The binder covers a largely helical face of a bacterial DUF5659 domain-containing protein, where aromatic and aliphatic side chains lie exposed between loops and strands carrying lysines and an arginine. All structures and binding effects described here come from computation, and none has been measured in a lab.

Target sequence: MRKDVTSLFETSSLPLAGAIICSGISLDSVVKNPDGKSVFIFDRSNNPGLDQVIQDFWKKSLRTEPNAFWEAIRFLKSRIYGG

Starting binder, a 94-residue minibinder: SEDEDEDDEDDADDADLDAAAANASNYLNYTRPQARRMRRRLRRKMRKLQREMKRDLRAAGEASEESLEDVDEAPEFFEEHLDVWLREVMLANQ

The binder makes most of its contacts through its second and third helices. Every edit is in the binder, and each candidate is compared with the parent sequence, meaning the best design so far.

Lys45→Trp/Asp56→Leu/Glu62→Phe is predicted to diminish binding sharply. In the parent sequence, Lys45 lies against target Trp70, while Asp56 and Glu62 pair with target Lys77 and Lys32. Greasy replacements cannot form those salt bridges, which may be why no reliable complex emerges.

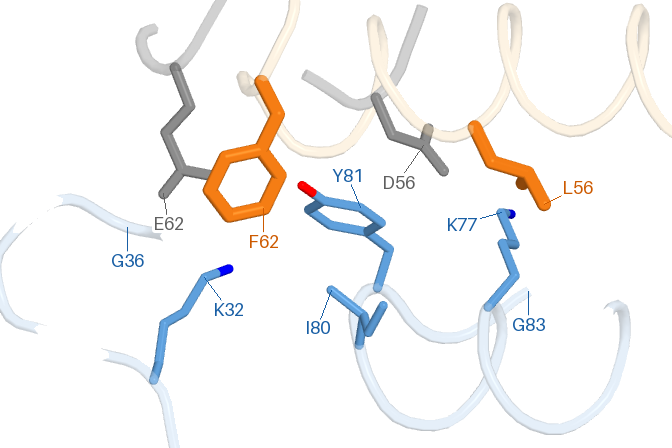
Asp56→Leu/Glu62→Phe laid onto the parent pose near target Lys32, Lys77 and Tyr81, with old side chains gray, new ones orange and target residues blue. Only one of the repeated predictions is pictured each time, with dashes for its possible hydrogen bonds; the discussion ignores those that don't recur across predictions.

Leu49→Glu/Glu73→Leu/Trp85→Leu is also predicted to diminish binding greatly, leaving the binder's placement uncertain. Leu49 on the second helix rests on target Ile73, Arg74 and Lys77, and a carboxylate may suit that nonpolar packing poorly. The other edits alter the residues covering target Pro15 and Pro66.

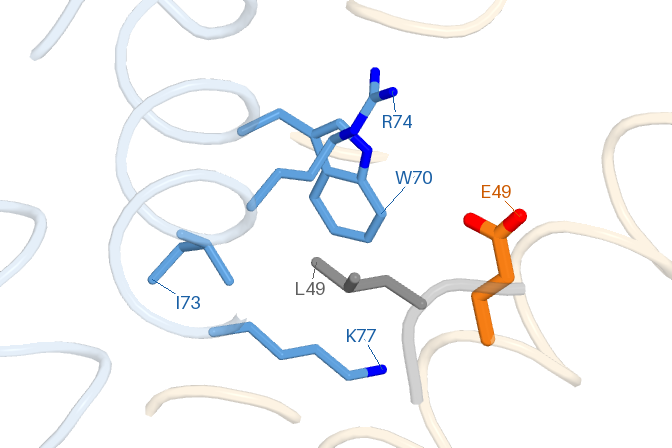
Leu49→Glu beside target Trp70, Ile73, Arg74 and Lys77.

With Tyr27→Phe/Asp70→Val/Phe78→Asn/Glu80→Arg, predicted binding falls steeply and no dependable pose remains. Phe78 on the third helix covers target Pro66, Phe69 and Trp70, which a small amide can hardly do. The acids pairing with target Lys37 and Lys60 also go, as does the hydroxyl of a loop tyrosine near target Glu65.

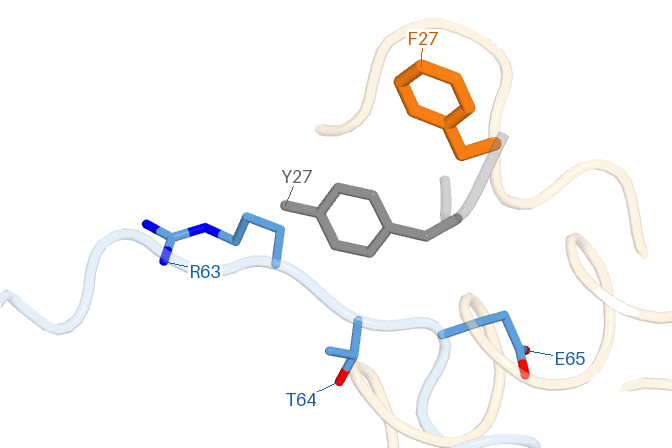
Tyr27→Phe laid onto the parent pose near target Arg63, Thr64 and Glu65.

Tyr30→His/Leu42→Val/Phe78→Tyr is predicted to diminish binding severely, again without a trustworthy pose. The edits replace a hydrogen-bond partner of target Glu65, shorten a side chain lying on target Pro66, Asn67 and Trp70, and add a hydroxyl to the ring at 78. Each looks modest, and their effects cannot be separated.

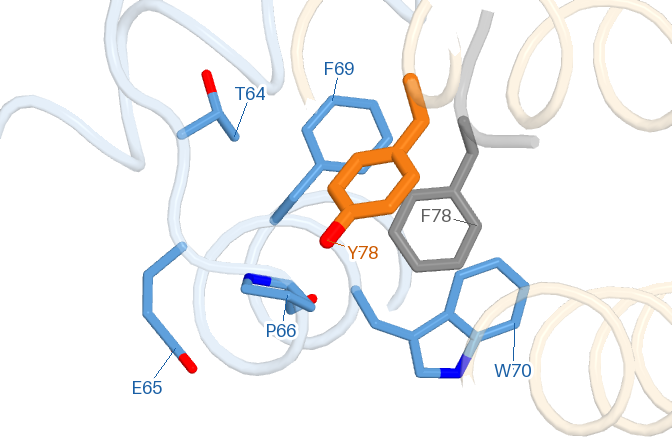
Phe78→Tyr near target Pro66, Phe69 and Trp70.

A large drop in predicted binding follows Tyr30→Asn/Ala74→Leu/Phe78→Asp. The complex is too uncertain to read, but aspartate would bring charge to the hydrophobic patch under Phe78, and leucine may crowd the spot where Ala74 meets target Leu14 and Pro15. The tyrosine contacting target Glu65 is gone too.

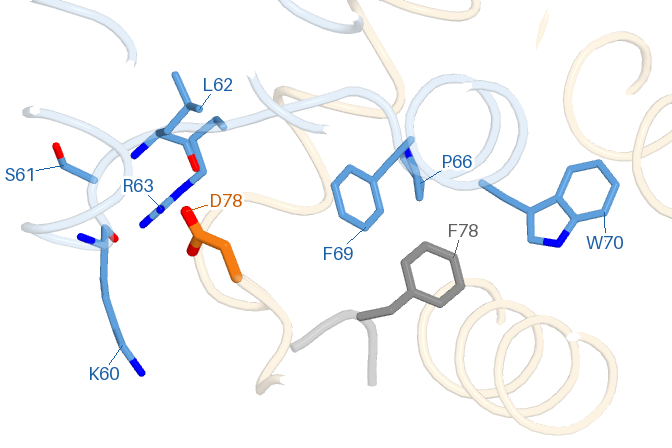
Phe78→Asp laid onto the parent pose near target Pro66, Phe69 and Trp70.

Leu42→Ser/Ala74→Thr/Phe77→Asn/Trp85→Tyr is predicted to diminish binding drastically. Binder Phe77 normally nestles against target Pro15, Phe57 and Phe69, and Trp85 covers target Pro66. Smaller or more polar side chains throughout probably weaken the hydrophobic packing, though there is no credible pose to check.

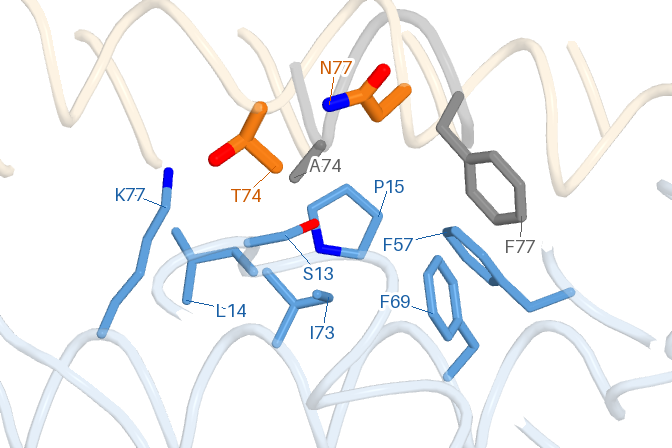
Phe77→Asn/Ala74→Thr near target Leu14, Pro15, Phe57 and Phe69.

His81→Gln is predicted to boost binding, and this candidate becomes the parent sequence. The histidine, on the third helix, has no lasting contact, whereas glutamine grazes target Leu62 and Arg63. Binder Tyr30 and Leu42 lose some packing, so these contacts hardly explain the gain. Later models show Gln81 hydrogen-bonding to this target loop, suggesting that a flexible amide suits it.

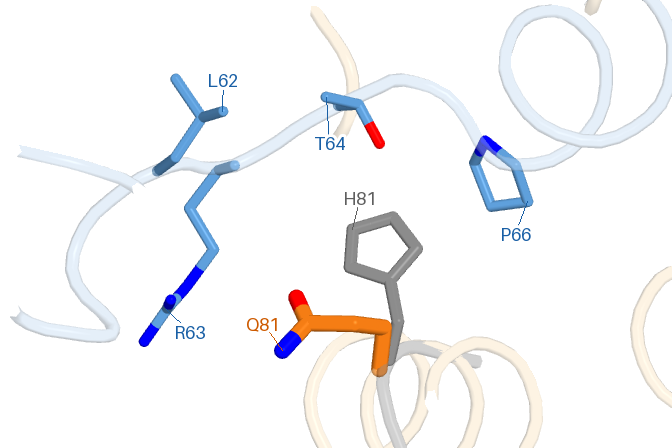
His81→Gln beside target Leu62, Arg63, Thr64 and Pro66.

Met53→Leu/Asp70→Asn/Pro75→Ala is predicted to boost binding further, and all three edits are carried forward. At binder position 70, a salt bridge to target Lys37 gives way to hydrogen bonds with the backbone of target Ser12 and Leu14. Unlike aspartate, asparagine can donate such bonds as well as accept them. Leu53 keeps methionine's contact with target Lys77 but loses target Leu14 and Ile73. Ala75 makes no steady contact, though removing a proline may regularize the third helix. Which edit matters most is unresolved.

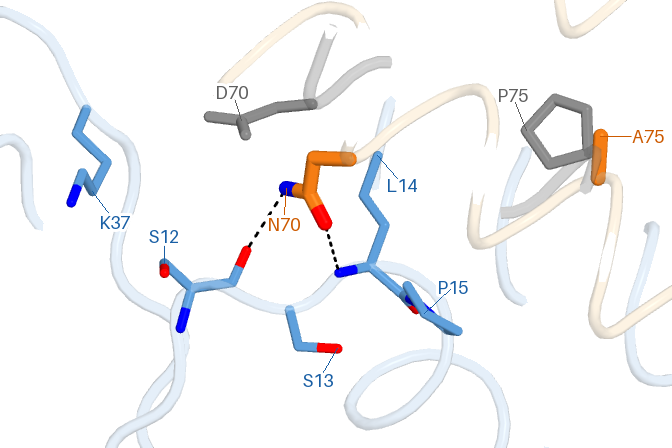
Asp70→Asn/Pro75→Ala near target Ser12, Ser13, Leu14 and Lys37.

For Leu28→Pro/Arg39→Tyr/Leu57→Gln/Val84→Arg, the prediction is a boost in binding, making this the new parent sequence. Gln57 settles against target Tyr81, which leucine only brushes. Arg84 retains valine's packing on target Arg63 and adds a hydrogen bond to the backbone of target Thr64. These gains may outweigh having like charges close together. Positions 28 and 39 make no stable target contact before or after.

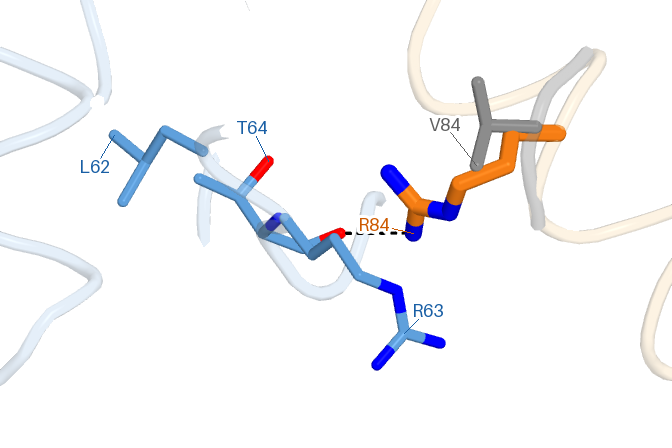
Val84→Arg beside target Leu62, Arg63 and Thr64.

Leu42→Val/Glu62→Arg/Phe77→His is predicted to diminish binding. Arg62, in a binder loop, faces target Lys32 with a like charge where glutamate forms a salt bridge. His77 still meets target Phe57 and Phe69 but loses Pro15, Ala19 and Thr64, and position 42 shifts from target Asn67 to Pro66. Both repulsion and thinner packing are plausible causes.

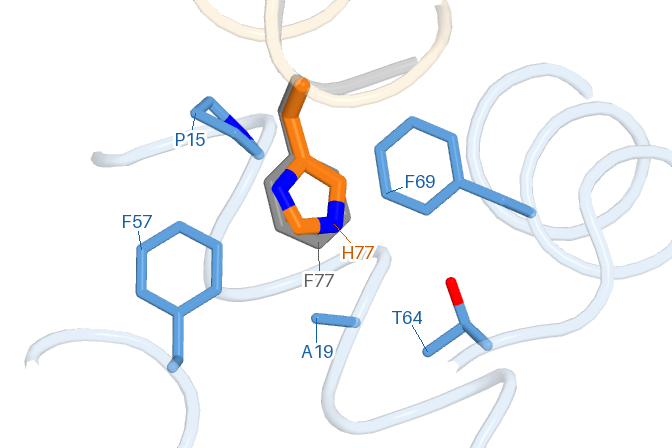
Phe77→His among target Pro15, Ala19, Phe57, Thr64 and Phe69.

Glu88→Asp leaves predicted binding essentially unchanged, so the parent sequence stays. Either acid on the third helix forms a salt bridge with target Arg63, suggesting that the site tolerates a shorter reach.

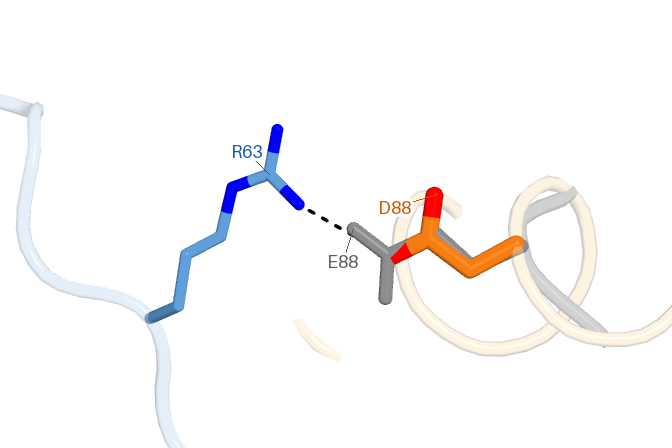
Glu88→Asp beside target Arg63.

Leu49→Asp/Leu53→Glu/Glu73→Met/Gln81→His is predicted to diminish binding heavily. Both new acids form salt bridges with target Lys77, but position 49 loses its packing on target Ile73, Arg74 and Lys77. Met73 lets go of target Pro15, and His81 lacks glutamine's bonds to the backbone of target Leu62 and Thor64's main chain. The added charge pairs apparently cannot repay these losses.

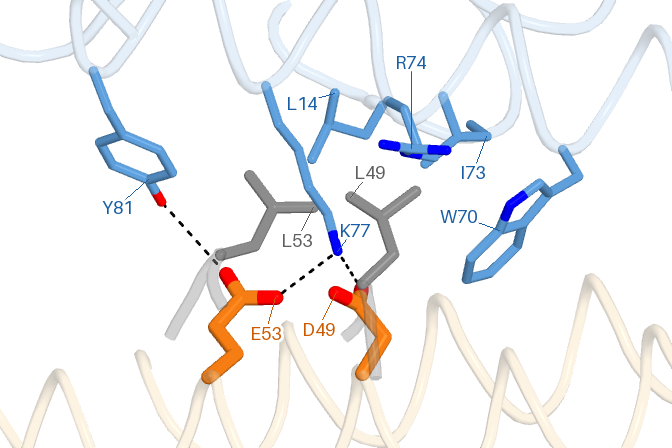
Leu49→Asp/Leu53→Glu near target Ile73, Arg74, Lys77 and Tyr81.

Glu6→Ala makes no appreciable difference to predicted binding and is not kept. Neither side chain, in a loop near the binder's N-terminus, holds a contact with the target.

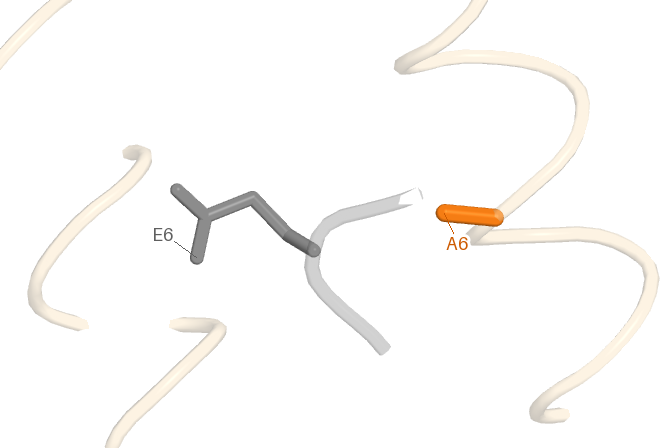
Glu6→Ala with the old binder laid onto the new pose and no target residue close enough to draw.

Predicted binding holds about level with Asn29→Pro/Pro33→Ser/Glu66→Asp, and the parent sequence stands. Positions 29 and 33 do not engage the target. The shorter Asp66 loses the salt bridge to target Lys37, which suggests that this pair contributes little.

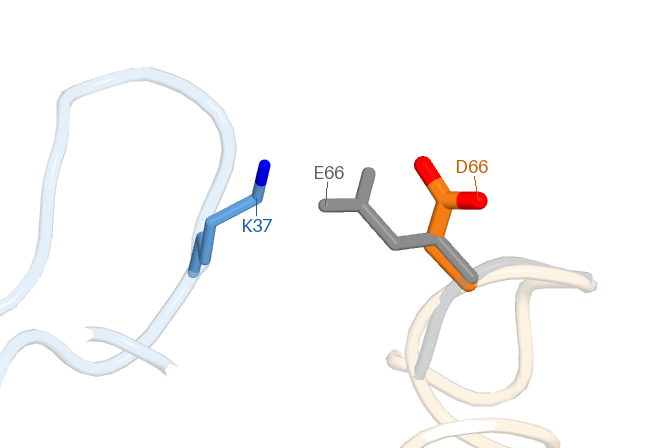
Glu66→Asp near target Lys37.

Leu42→Lys/Leu49→Gly/Glu62→Thr is predicted to diminish binding. Glycine strips away the packing on target Ile73, Arg74 and Lys77, and Thr62 gives up the salt bridge to target Lys32. Lys42 gains a hydrogen bond to target Asn67, but binder Lys45 loses its hold on both that residue and target Trp70. The second helix seems less well seated.

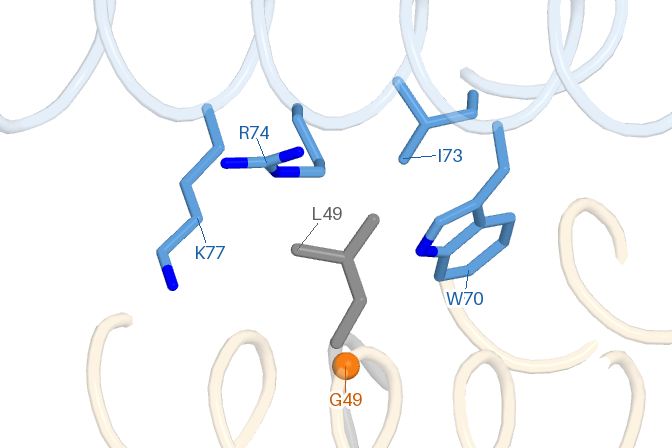
Leu49→Gly beside target Trp70, Ile73, Arg74 and Lys77.

Ala59→Arg is predicted to leave binding much as it is. This second-helix position has no persistent target contact with either residue, and alanine stays.

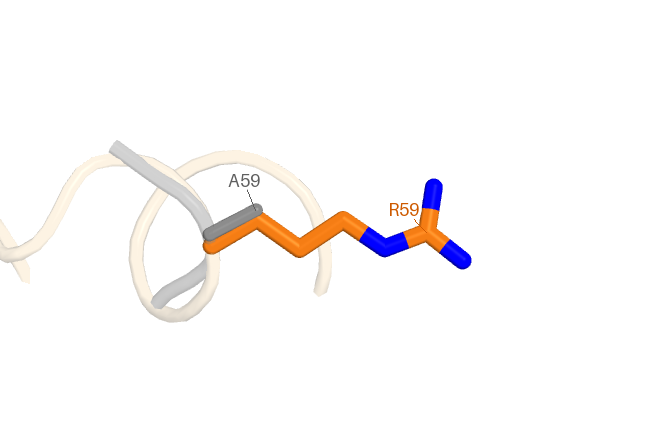
Ala59→Arg, with no target residue near enough to show.

Glu6→Ala/Ala59→Arg/Glu79→Gln has little effect on predicted binding and is not adopted. All three sites lack steady contacts, and making the binder less negative there brings no evident benefit.

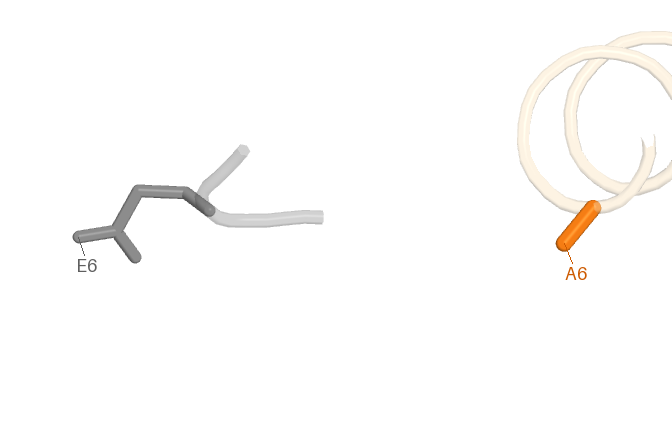
Glu6→Ala, shown with the old binder laid onto the new pose and no target residue in range.

The best design overall carries Leu28→Pro/Arg39→Tyr/Met53→Leu/Leu57→Gln/Asp70→Asn/Pro75→Ala/His81→Gln/Val84→Arg. It is predicted to bind far better than the starting binder, with a confidently modelled interface.

Final sequence: SEDEDEDDEDDADDADLDAAAANASNYPNYTRPQARRMYRRLRRKMRKLQRELKRDQRAAGEASEESLENVDEAAEFFEEQLDRWLREVMLANQ

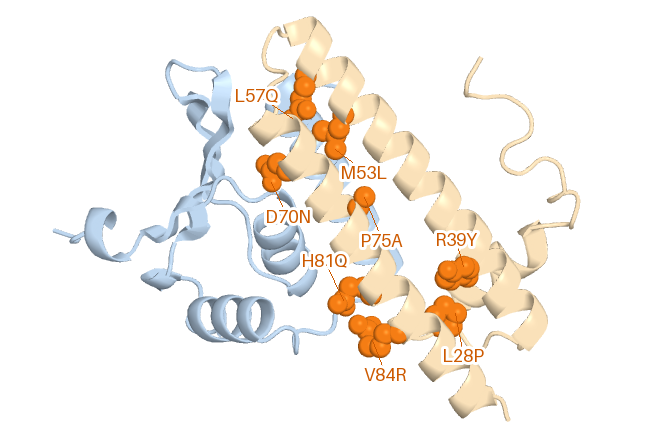
The final complex, with the target pale blue, the binder pale orange and side chains that differ from the start as orange spheres.

For this target, the predictions favor a hydrophobic center with well-matched polar edges. On the binder's third helix, that means phenylalanines at 77 and 78 over the patch around target Phe69, a small Ala74 against target Leu14 and Pro15, and Leu82 and Trp85 on target Pro66. On the second helix, Lys45, Met46 and Leu49 cover target Trp70 and its helical neighbors, with Leu42 alongside. Support for these choices comes from combined edits, so their individual weights are uncertain.

At the edges, the predictions favor side chains that hydrogen-bond to the target's backbone: Gln81, the only gain isolated by a single edit, along with Asn70 and Arg84. They also favor keeping acids at binder positions 56, 62 and 88, opposite target Lys77, Lys32 and Arg63, with either glutamate or aspartate serving at 88. They argue against an acid or glycine at 49, polar replacements at 77 or 78, a positive charge at 62, and giving up hydrophobic packing to gain salt bridges.